Biochemist: The target is a DUF615 domain-containing protein from a Methylophilaceae bacterium, possibly a single domain of it: MDALQDLGVKLTELPHDKLAKLDLPERLLEAVKETKRITSNGALRRQRQYLGSLMREVETAPIIDQIKRWEGKHTEENAYFHQLERLRTRLLEDEHSLSAFLQDYPQADSQQLRTLIRNHHREMAANKPPKSSRELFRLLREITEPKAAQVELPEQD

The starting design is a 64-residue minibinder: MSEKVRILADAYIEEWKKYPEPSDEGDKVFEALFAIAKENLSKEEYQELFLIAMKLDPIMESLQ

Modelled complex:
Amino acid sequence: MDALQDLGVKLTELPHDKLAKLDLPERLLEAVKETKRITSNGALRRQRQYLGSLMREVETAPIIDQIKRWEGKHTEENAYFHQLERLRTRLLEDEHSLSAFLQDYPQADSQQLRTLIRNHHREMAANKPPKSSRELFRLLREITEPKAAQVELPEQD
Amino acid sequence: MSEKVRILADAYIEEWKKYPEPSDEGDKVFEALFAIAKENLSKEEYQELFLIAMKLDPIMESLQ
Repeated sequence: MDALQDLGVKLTELPHDKLAKLDLPERLLEAVKETKRITSNGALRRQRQYLGSLMREVETAPIIDQIKRWEGKHTEENAYFHQLERLRTRLLEDEHSLSAFLQDYPQADSQQLRTLIRNHHREMAANKPPKSSRELFRLLREITEPKAAQVELPEQD
Repeated sequence: MSEKVRILADAYIEEWKKYPEPSDEGDKVFEALFAIAKENLSKEEYQELFLIAMKLDPIMESLQ
């Protein structure tokens, strides 16, 4: 009244590219798109009730599961990216951190990492854009990117 | 943060959106932006912009 109406409202809050990926029945998709265009509070209330009624006619479990995956993946990805940023900062600022990192990731190319760190400091001194720090972030993501469900980033001290 | 730093940080974000992958064209644009920064910012303001640009990577990557 209730949970289905709330789910319908959730659909109206998704960006268009994600809404398209849900493979919604055409009638429901059209109703969601119409709701995004409504500016009157009274019309919006009626449209949300209509969305709830349409939600009774579809299998909602796949829709709920996909939204939860996006929300969980988004939160998990944000946490991972912040851990990467902290890792990059340690590598750039603490000369002992690279050896510790290589113990955790022996497959990493130590020469490439040392070159990026050195180039970063040269860029700072030469008033150049921080190109090497951006490349280092991308390299760290590539080295540490989890497969399936594992995240192996070092914890912050 | 000064208004000049804010304007240049906003410009950096807009160019990052155009050049999310490494490229020769992007390198030239970022170098031009930081050349403008060198000519218009104090030393302290320049260092602030540099650090802001460094911290934008995780933010911009998370938006892809």

Where does it sit?

Structural biologist: Across the target's N127 to P130 loop and nearby helices, which present F81, F137 and the arginines R88, R134, R138 and R141. Every residue we number above 64 is the target's, and the rest are the binder's. All the structures and binding effects we discuss are computed, not measured.

Biochemist: Binder F34 lies against target K128, P129 and P130, and A53 against P130. What about F to Y at position 34 with A to Y at position 53?

Structural biologist: Predicted binding is greatly reduced. No reliable pose emerges. Tyrosine may be too large for the alanine's space, but neither replacement is tested alone.

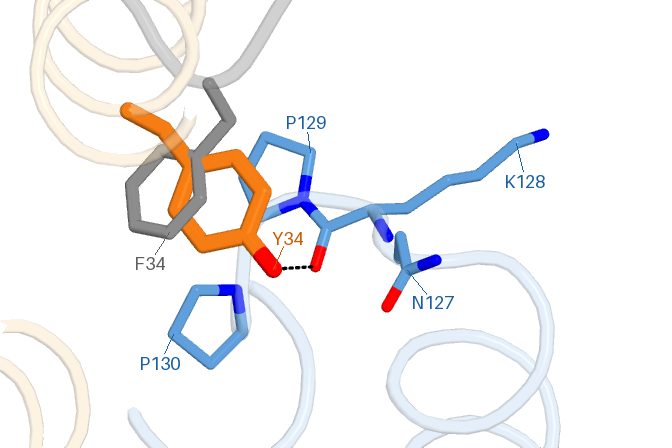
F to Y at position 34 beside target N127 to P130, with the old side chain gray, the new one orange and target residues blue. Only one of the repeated predictions is pictured each time, with dashes for its possible hydrogen bonds; only those that persist from model to model count as bonds in the text.

Biochemist: E21 forms a salt bridge with target R138, while E61 pairs with R138 and R141 and touches F137. What of E to S at position 21 and E to R at position 61?

Structural biologist: They are predicted to impair binding severely, leaving the binder's placement uncertain. Removing two acids and adding a positive charge near target arginines is probably unfavorable.

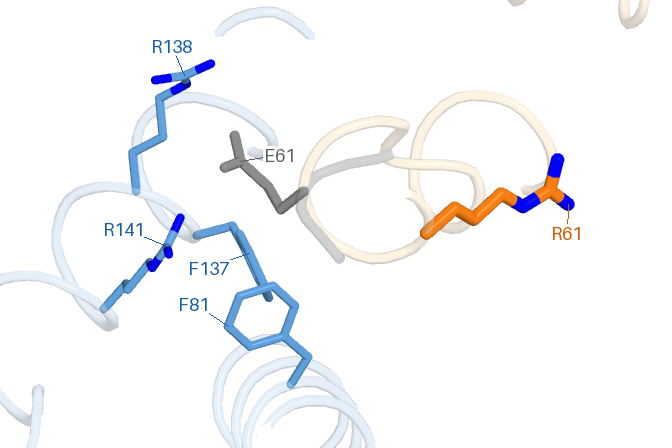
E to R at position 61, overlaid on the earlier pose, near target F137, R138 and R141.

Biochemist: And E to M at position 61, with W to Y at position 16, which rests on target R134?

Structural biologist: Predicted binding is improved, so this candidate becomes the incumbent, the design that further replacements build on. Y16 still meets R134, while M61 lies against F81, F137, R138 and R141. A flexible nonpolar chain may suit those rings and arginine stems, though Y16 could contribute.

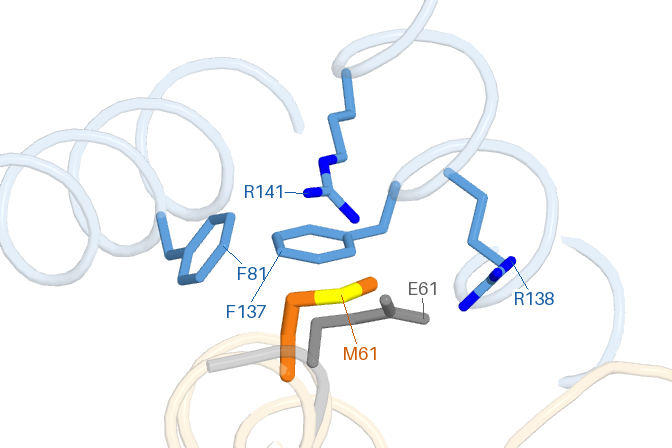
E to M at position 61 among target F81, F137, R138 and R141.

Biochemist: E31 touches target P129, and P58 now meets F81, H82, E85 and F137. How do E to Y at position 31 and P to V at position 58 fare?

Structural biologist: Predicted binding is sharply reduced. The binder shifts, Y31 only grazes K128 and P129, and V58 keeps just E85 and F137. Looser packing at both patches may be responsible.

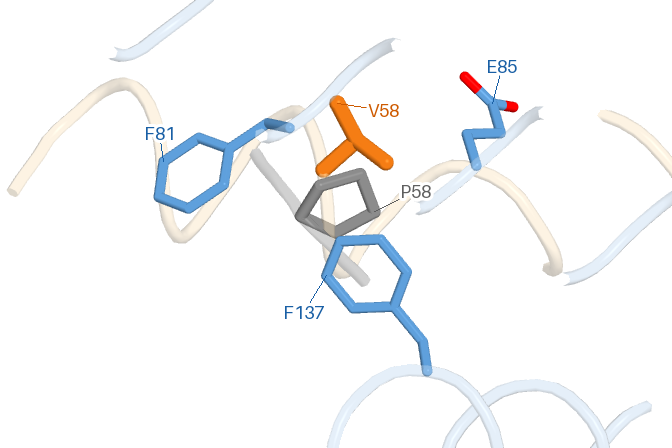
P to V at position 58 near target F81, E85 and F137, with the old binder overlaid on the new pose.

Biochemist: Consider Y to G at position 16, F to Y at positions 34 and 50, and A to Y at position 53. Y16 contacts target R134, F34 and A53 the loop prolines, and F50 H120, M124 and P130.

Structural biologist: The set is predicted to impair binding greatly, and gives no dependable pose. Glycine may weaken the first helix, and the tyrosines may crowd the target loop.

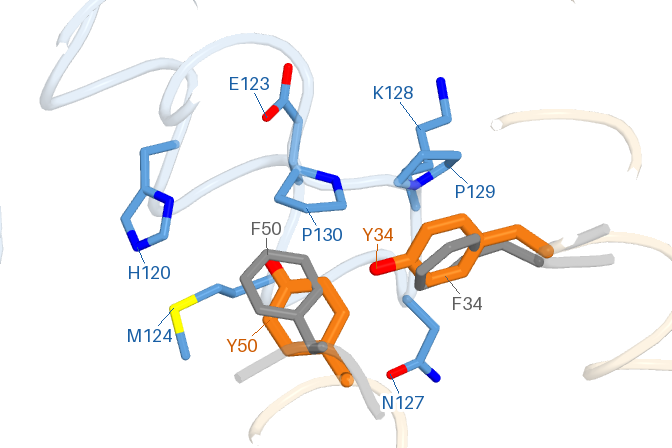
F to Y at positions 50 and 34 near target H120, M124, P129 and P130.

Biochemist: What about F to W at position 34, on target P129 and P130, plus P to V at position 58, on the patch around F81 and F137?

Structural biologist: Predicted binding is reduced. W34 keeps both prolines and hydrogen-bonds to the K128 backbone, and Y16 bonds to R134. However, V58 misses F81 and H82, and D57 loses its salt bridge to R88, which may outweigh those gains.

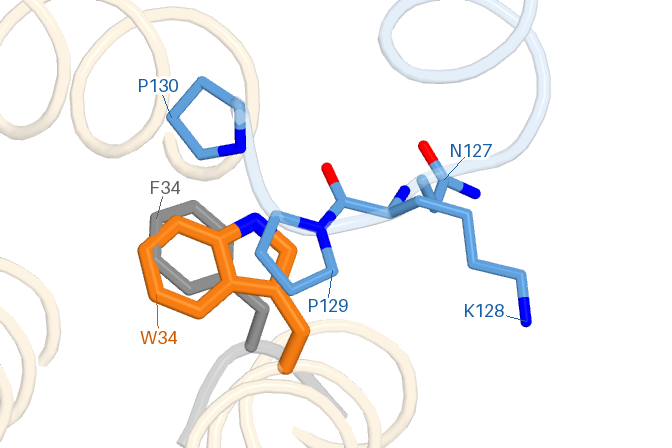
F to W at position 34 beside target K128, P129 and P130.

Biochemist: Take E to Q at position 21, the partner of target R138, and F to Q at position 50, which covers H120, M124 and P130.

Structural biologist: Predicted binding is essentially unchanged, and the incumbent stays. Q21 only brushes R134 and R138. Q50 keeps M124 and bonds to the K128 backbone, while Y46 loses its bond there. Either the salt bridge and ring are dispensable, or the effects offset each other.

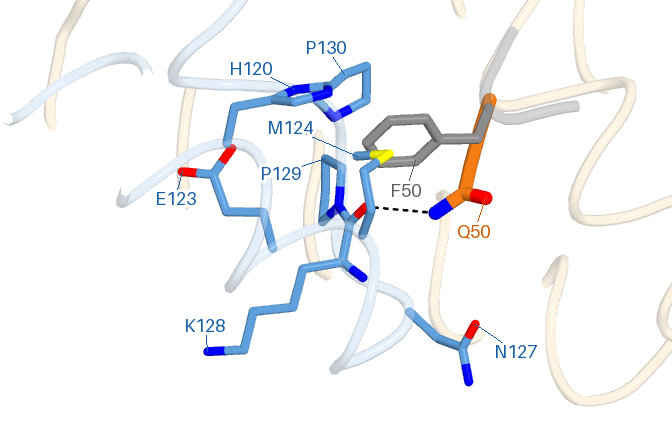
F to Q at position 50 near target H120, M124, K128 and P130.

Biochemist: P20 and M54 make backbone hydrogen bonds to target R134 and R88 respectively, and M54 also touches H120, P130 and S133. P22 meets R138, and P58 the F81 patch. What follows from P to Q at positions 20 and 22, M to L at position 54 and P to T at position 58?

Structural biologist: Greatly reduced predicted binding, with no trustworthy pose. Losing three prolines might loosen the binder's local shape, but no single cause can be identified.

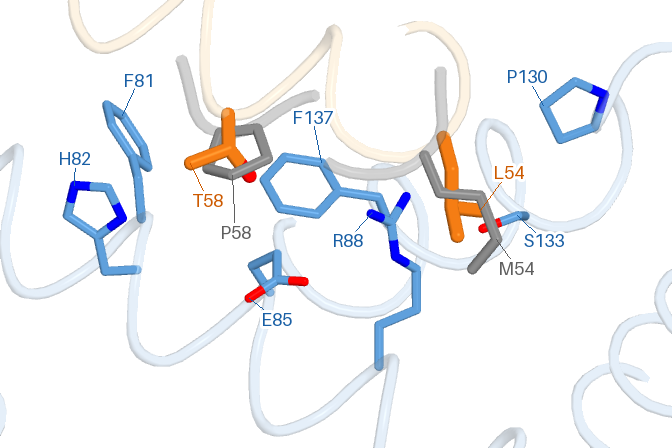
M to L at position 54 and P to T at position 58 near target F81, R88, S133 and F137.

Biochemist: How about F to Y at position 30, on target P129, and F to R at position 50, on H120, M124 and P130?

Structural biologist: That pair is predicted to impair binding heavily. Y30 bonds to the K131 backbone, R50 to N127 and the K128 backbone, and E15 pairs with R134. Yet binder loop residues Y19, P20 and E21 lose their links to R134 and R138. The new polar contacts may not repay those losses and the cost of shedding water.

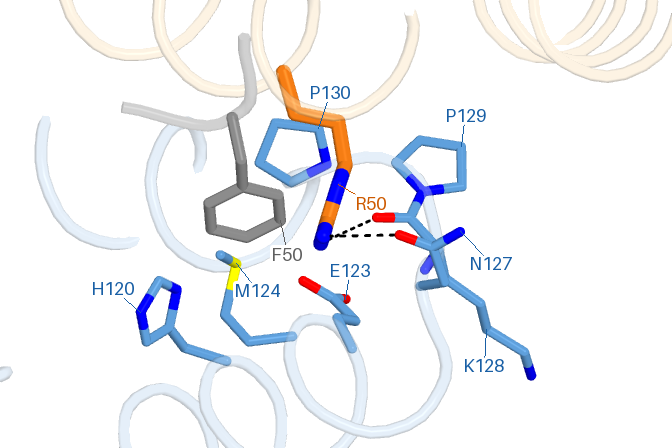
F to R at position 50 near target M124, N127, K128 and P130.

Biochemist: Suppose we combine Y to Q at position 16, F to I at position 34, D to Y at position 57 and P to Y at position 58. D57 pairs with target R88, and the others touch R134, the loop prolines and the F81 patch.

Structural biologist: Predicted binding is severely reduced, and the pose is unresolved. Adjacent tyrosines could overcrowd the third helix's contact face, though that is conjecture.

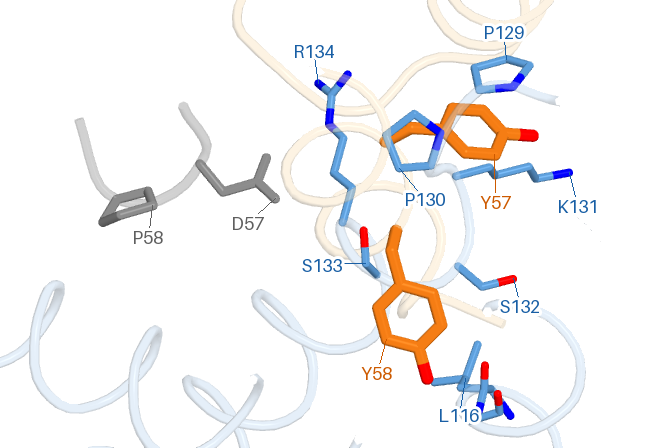
P to Y at position 58 and D to Y at position 57, overlaid on the earlier pose, with target L116, I117 and P129 to R134.

Biochemist: And P to Y at position 20, F to M at position 30, F to Y at position 50 and D to R at position 57? Their target partners include R134, P129, M124 and R88, respectively.

Structural biologist: They are predicted to impair binding greatly. No placement is convincing, but repulsion between R57 and target R88 and R134 is one plausible factor.

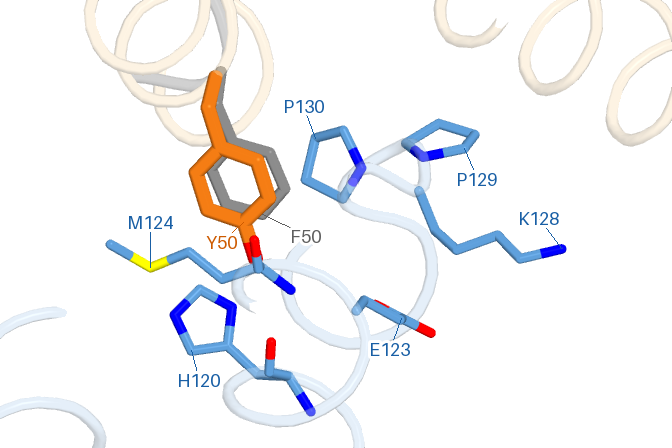
F to Y at position 50, overlaid on the earlier pose, near target H120, M124 and P130.

Biochemist: The Y19 backbone bonds to target R134, and P22 leans on R138. What do Y to D at position 19 and P to Q at position 22 do?

Structural biologist: Predicted binding is much reduced. D19 scarcely reaches R134, while Q22 touches it and bonds to the K131 backbone. D57 gains a salt bridge to R134, but E21 loses its own to R138 and P58 leaves F81 and H82, suggesting that loop changes spread across the interface.

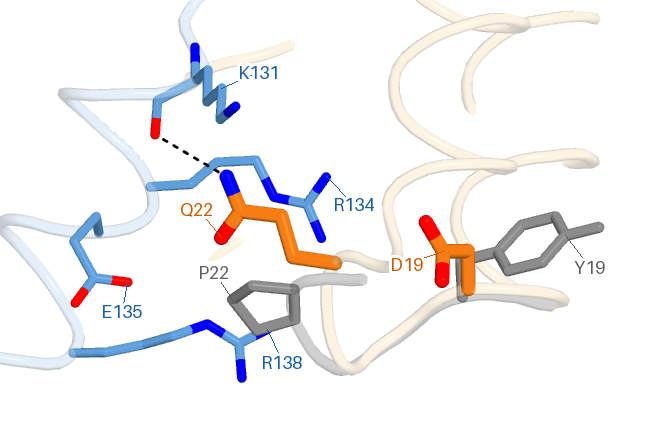
P to Q at position 22 and Y to D at position 19 near target K131, R134 and R138.

Biochemist: What about M to Y at positions 54 and 61? M54 contacts target R88, H120, P130 and S133, and M61 contacts F81, F137, R138 and R141.

Structural biologist: This candidate's predicted binding is reduced. Y54 reaches M124, P129 and the K128 backbone but gives up R88 and S133. Y61 retains only the phenylalanines. Rigid rings may follow these surfaces less well than methionine.

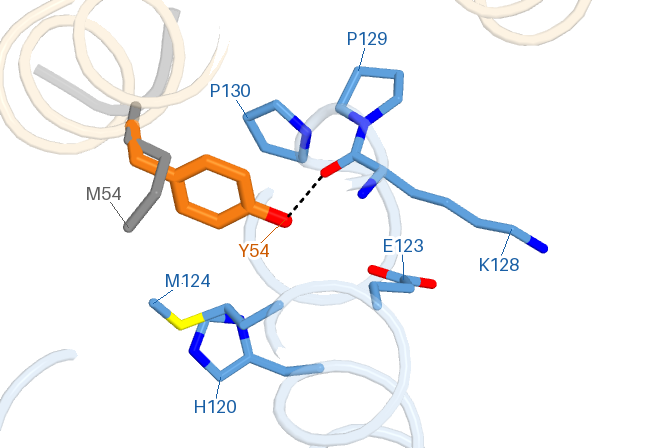
M to Y at position 54 near target H120, M124 and K128, with the old binder overlaid on the new pose.

Biochemist: And if M to Y at position 54, by target R88, comes instead with E to Q at position 31, on P129?

Structural biologist: Predicted binding is strongly reduced. Y54 makes the same new contacts, Q31 hardly meets P129, and the binder moves, breaking the P20 and E21 links to R134 and R138. Y54 may be drawing it out of position.

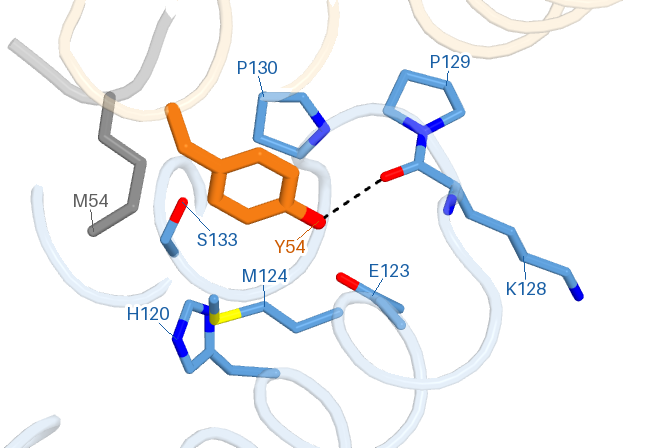
M to Y at position 54 near target H120, M124, K128, P130 and S133.

Biochemist: How does Y to W at position 16, against target R134, combine with P to V at position 58, against F81, H82, E85 and F137?

Structural biologist: The pair is predicted to improve binding and gives the new incumbent. W16 keeps R134, and V58 keeps E85 and F137. R134 trades its bonds to the binder loop for a Y12 hydrogen bond, F30 packing and a D57 salt bridge, while E21 releases R138. That rearrangement may help. Since V58 also appears in poorer candidates, its effect seems to depend on context.

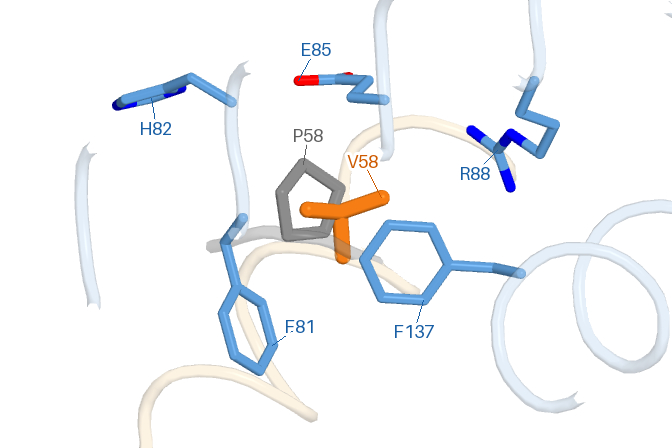
P to V at position 58 near target F81, H82, E85 and F137.

Biochemist: P22 touches target R138, and M61 now touches R134, F137 and R138. What of P to E at position 22 and M to E at position 61?

Structural biologist: Predicted binding is greatly reduced. The binder adopts a different pose, with E22 finding no lasting partner and E61 just skimming R141. Acids apparently cannot substitute for packing here, even beside arginines.

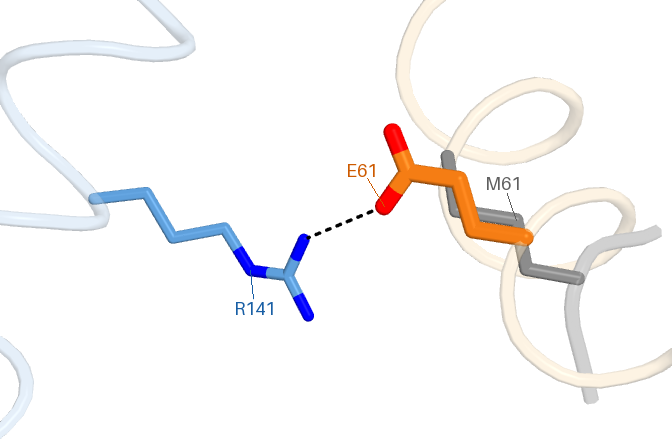
M to E at position 61 near target R141, with the old binder overlaid on the new pose.

Biochemist: Consider E to Y at positions 15 and 31, F to W at position 34 and D to Q at position 57. E15 has no stable target contact, E31 meets P129, F34 spans K128 to P130, and D57 pairs with R134.

Structural biologist: Predicted binding is improved, and all four enter the incumbent. Y15 hydrogen-bonds to R134, Y31 covers P129, and W34 covers both prolines. Q57 bonds to R88 and the R134 backbone, and D27 gains a salt bridge to R134. Broad rings on prolines and a fuller network around R134 probably help, but the credit cannot be divided.

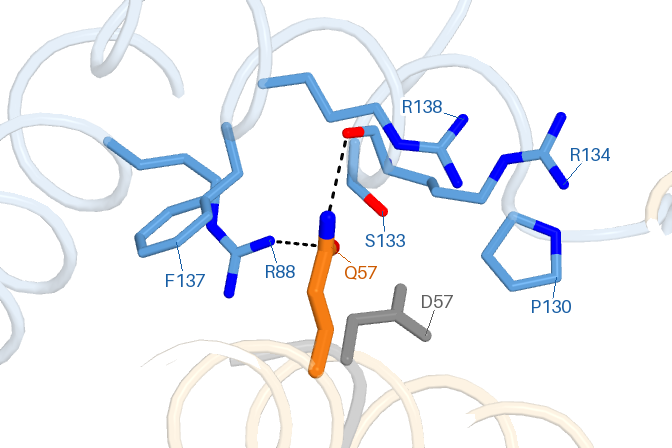
D to Q at position 57 near target R88, R134 and F137.

Biochemist: F30 now contacts target P129, P130, K131 and R134, while K43 only grazes N127. What about F to I at position 30 and K to F at position 43?

Structural biologist: They are predicted to impair binding. I30 keeps only P129, and F43 makes no consistent contact. The pose shifts, D27 swaps R134 for K131, and Y46 loses its bond to the N127 backbone. Isoleucine likely lacks the ring's reach.

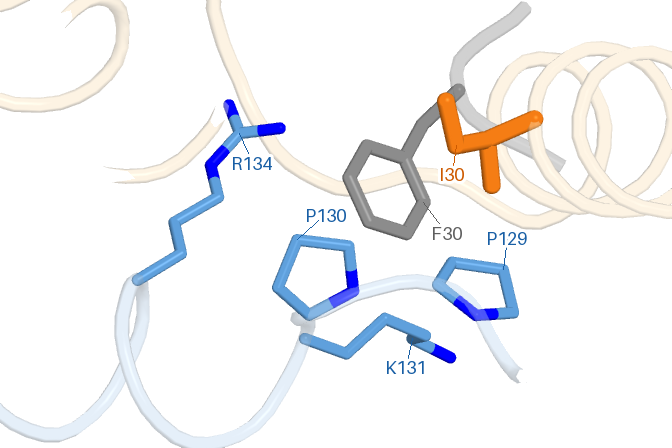
F to I at position 30 near target P129, P130, K131 and R134.

Biochemist: Which design is best overall?

Structural biologist: The incumbent carrying Y15, Y31, W34, Q57, V58 and M61, with the original W16 restored. Its interface is confidently modelled, and predicted binding is greatly improved over the start: MSEKVRILADAYIEYWKKYPEPSDEGDKVFYALWAIAKENLSKEEYQELFLIAMKLQVIMMSLQ

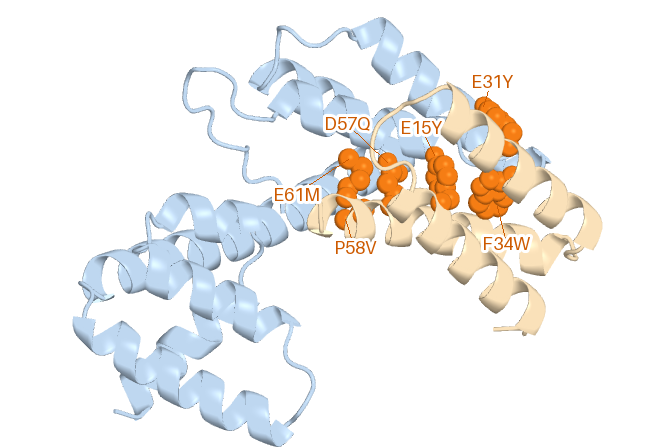
The final complex, with the target pale blue, the binder pale orange and side chains that differ from the start as orange spheres.

Biochemist: So what does this target want from a binder?

Structural biologist: The predictions favor aromatic residues around the target's N127 to P130 loop: F30, Y31, W34, Y46 and F50, although one candidate tolerates glutamine at 50. They favor surrounding target R134 with packing from W16 and F30, a hydrogen bond from Y15 and an acid at D27. Along the third helix, they favor flexible M54 and polar Q57 by target R88, then nonpolar V58 and M61 on F81 and F137.

Candidates fare worse when they replace P22 or F30, put tyrosine at 34, 50, 53 or 54, introduce arginine at 50, 57 or 61, or return an acid to 61. All of this comes from combined replacements, and Y31, W34 and V58 each appear in both improved and impaired candidates, so the predictions favor them in this particular combination.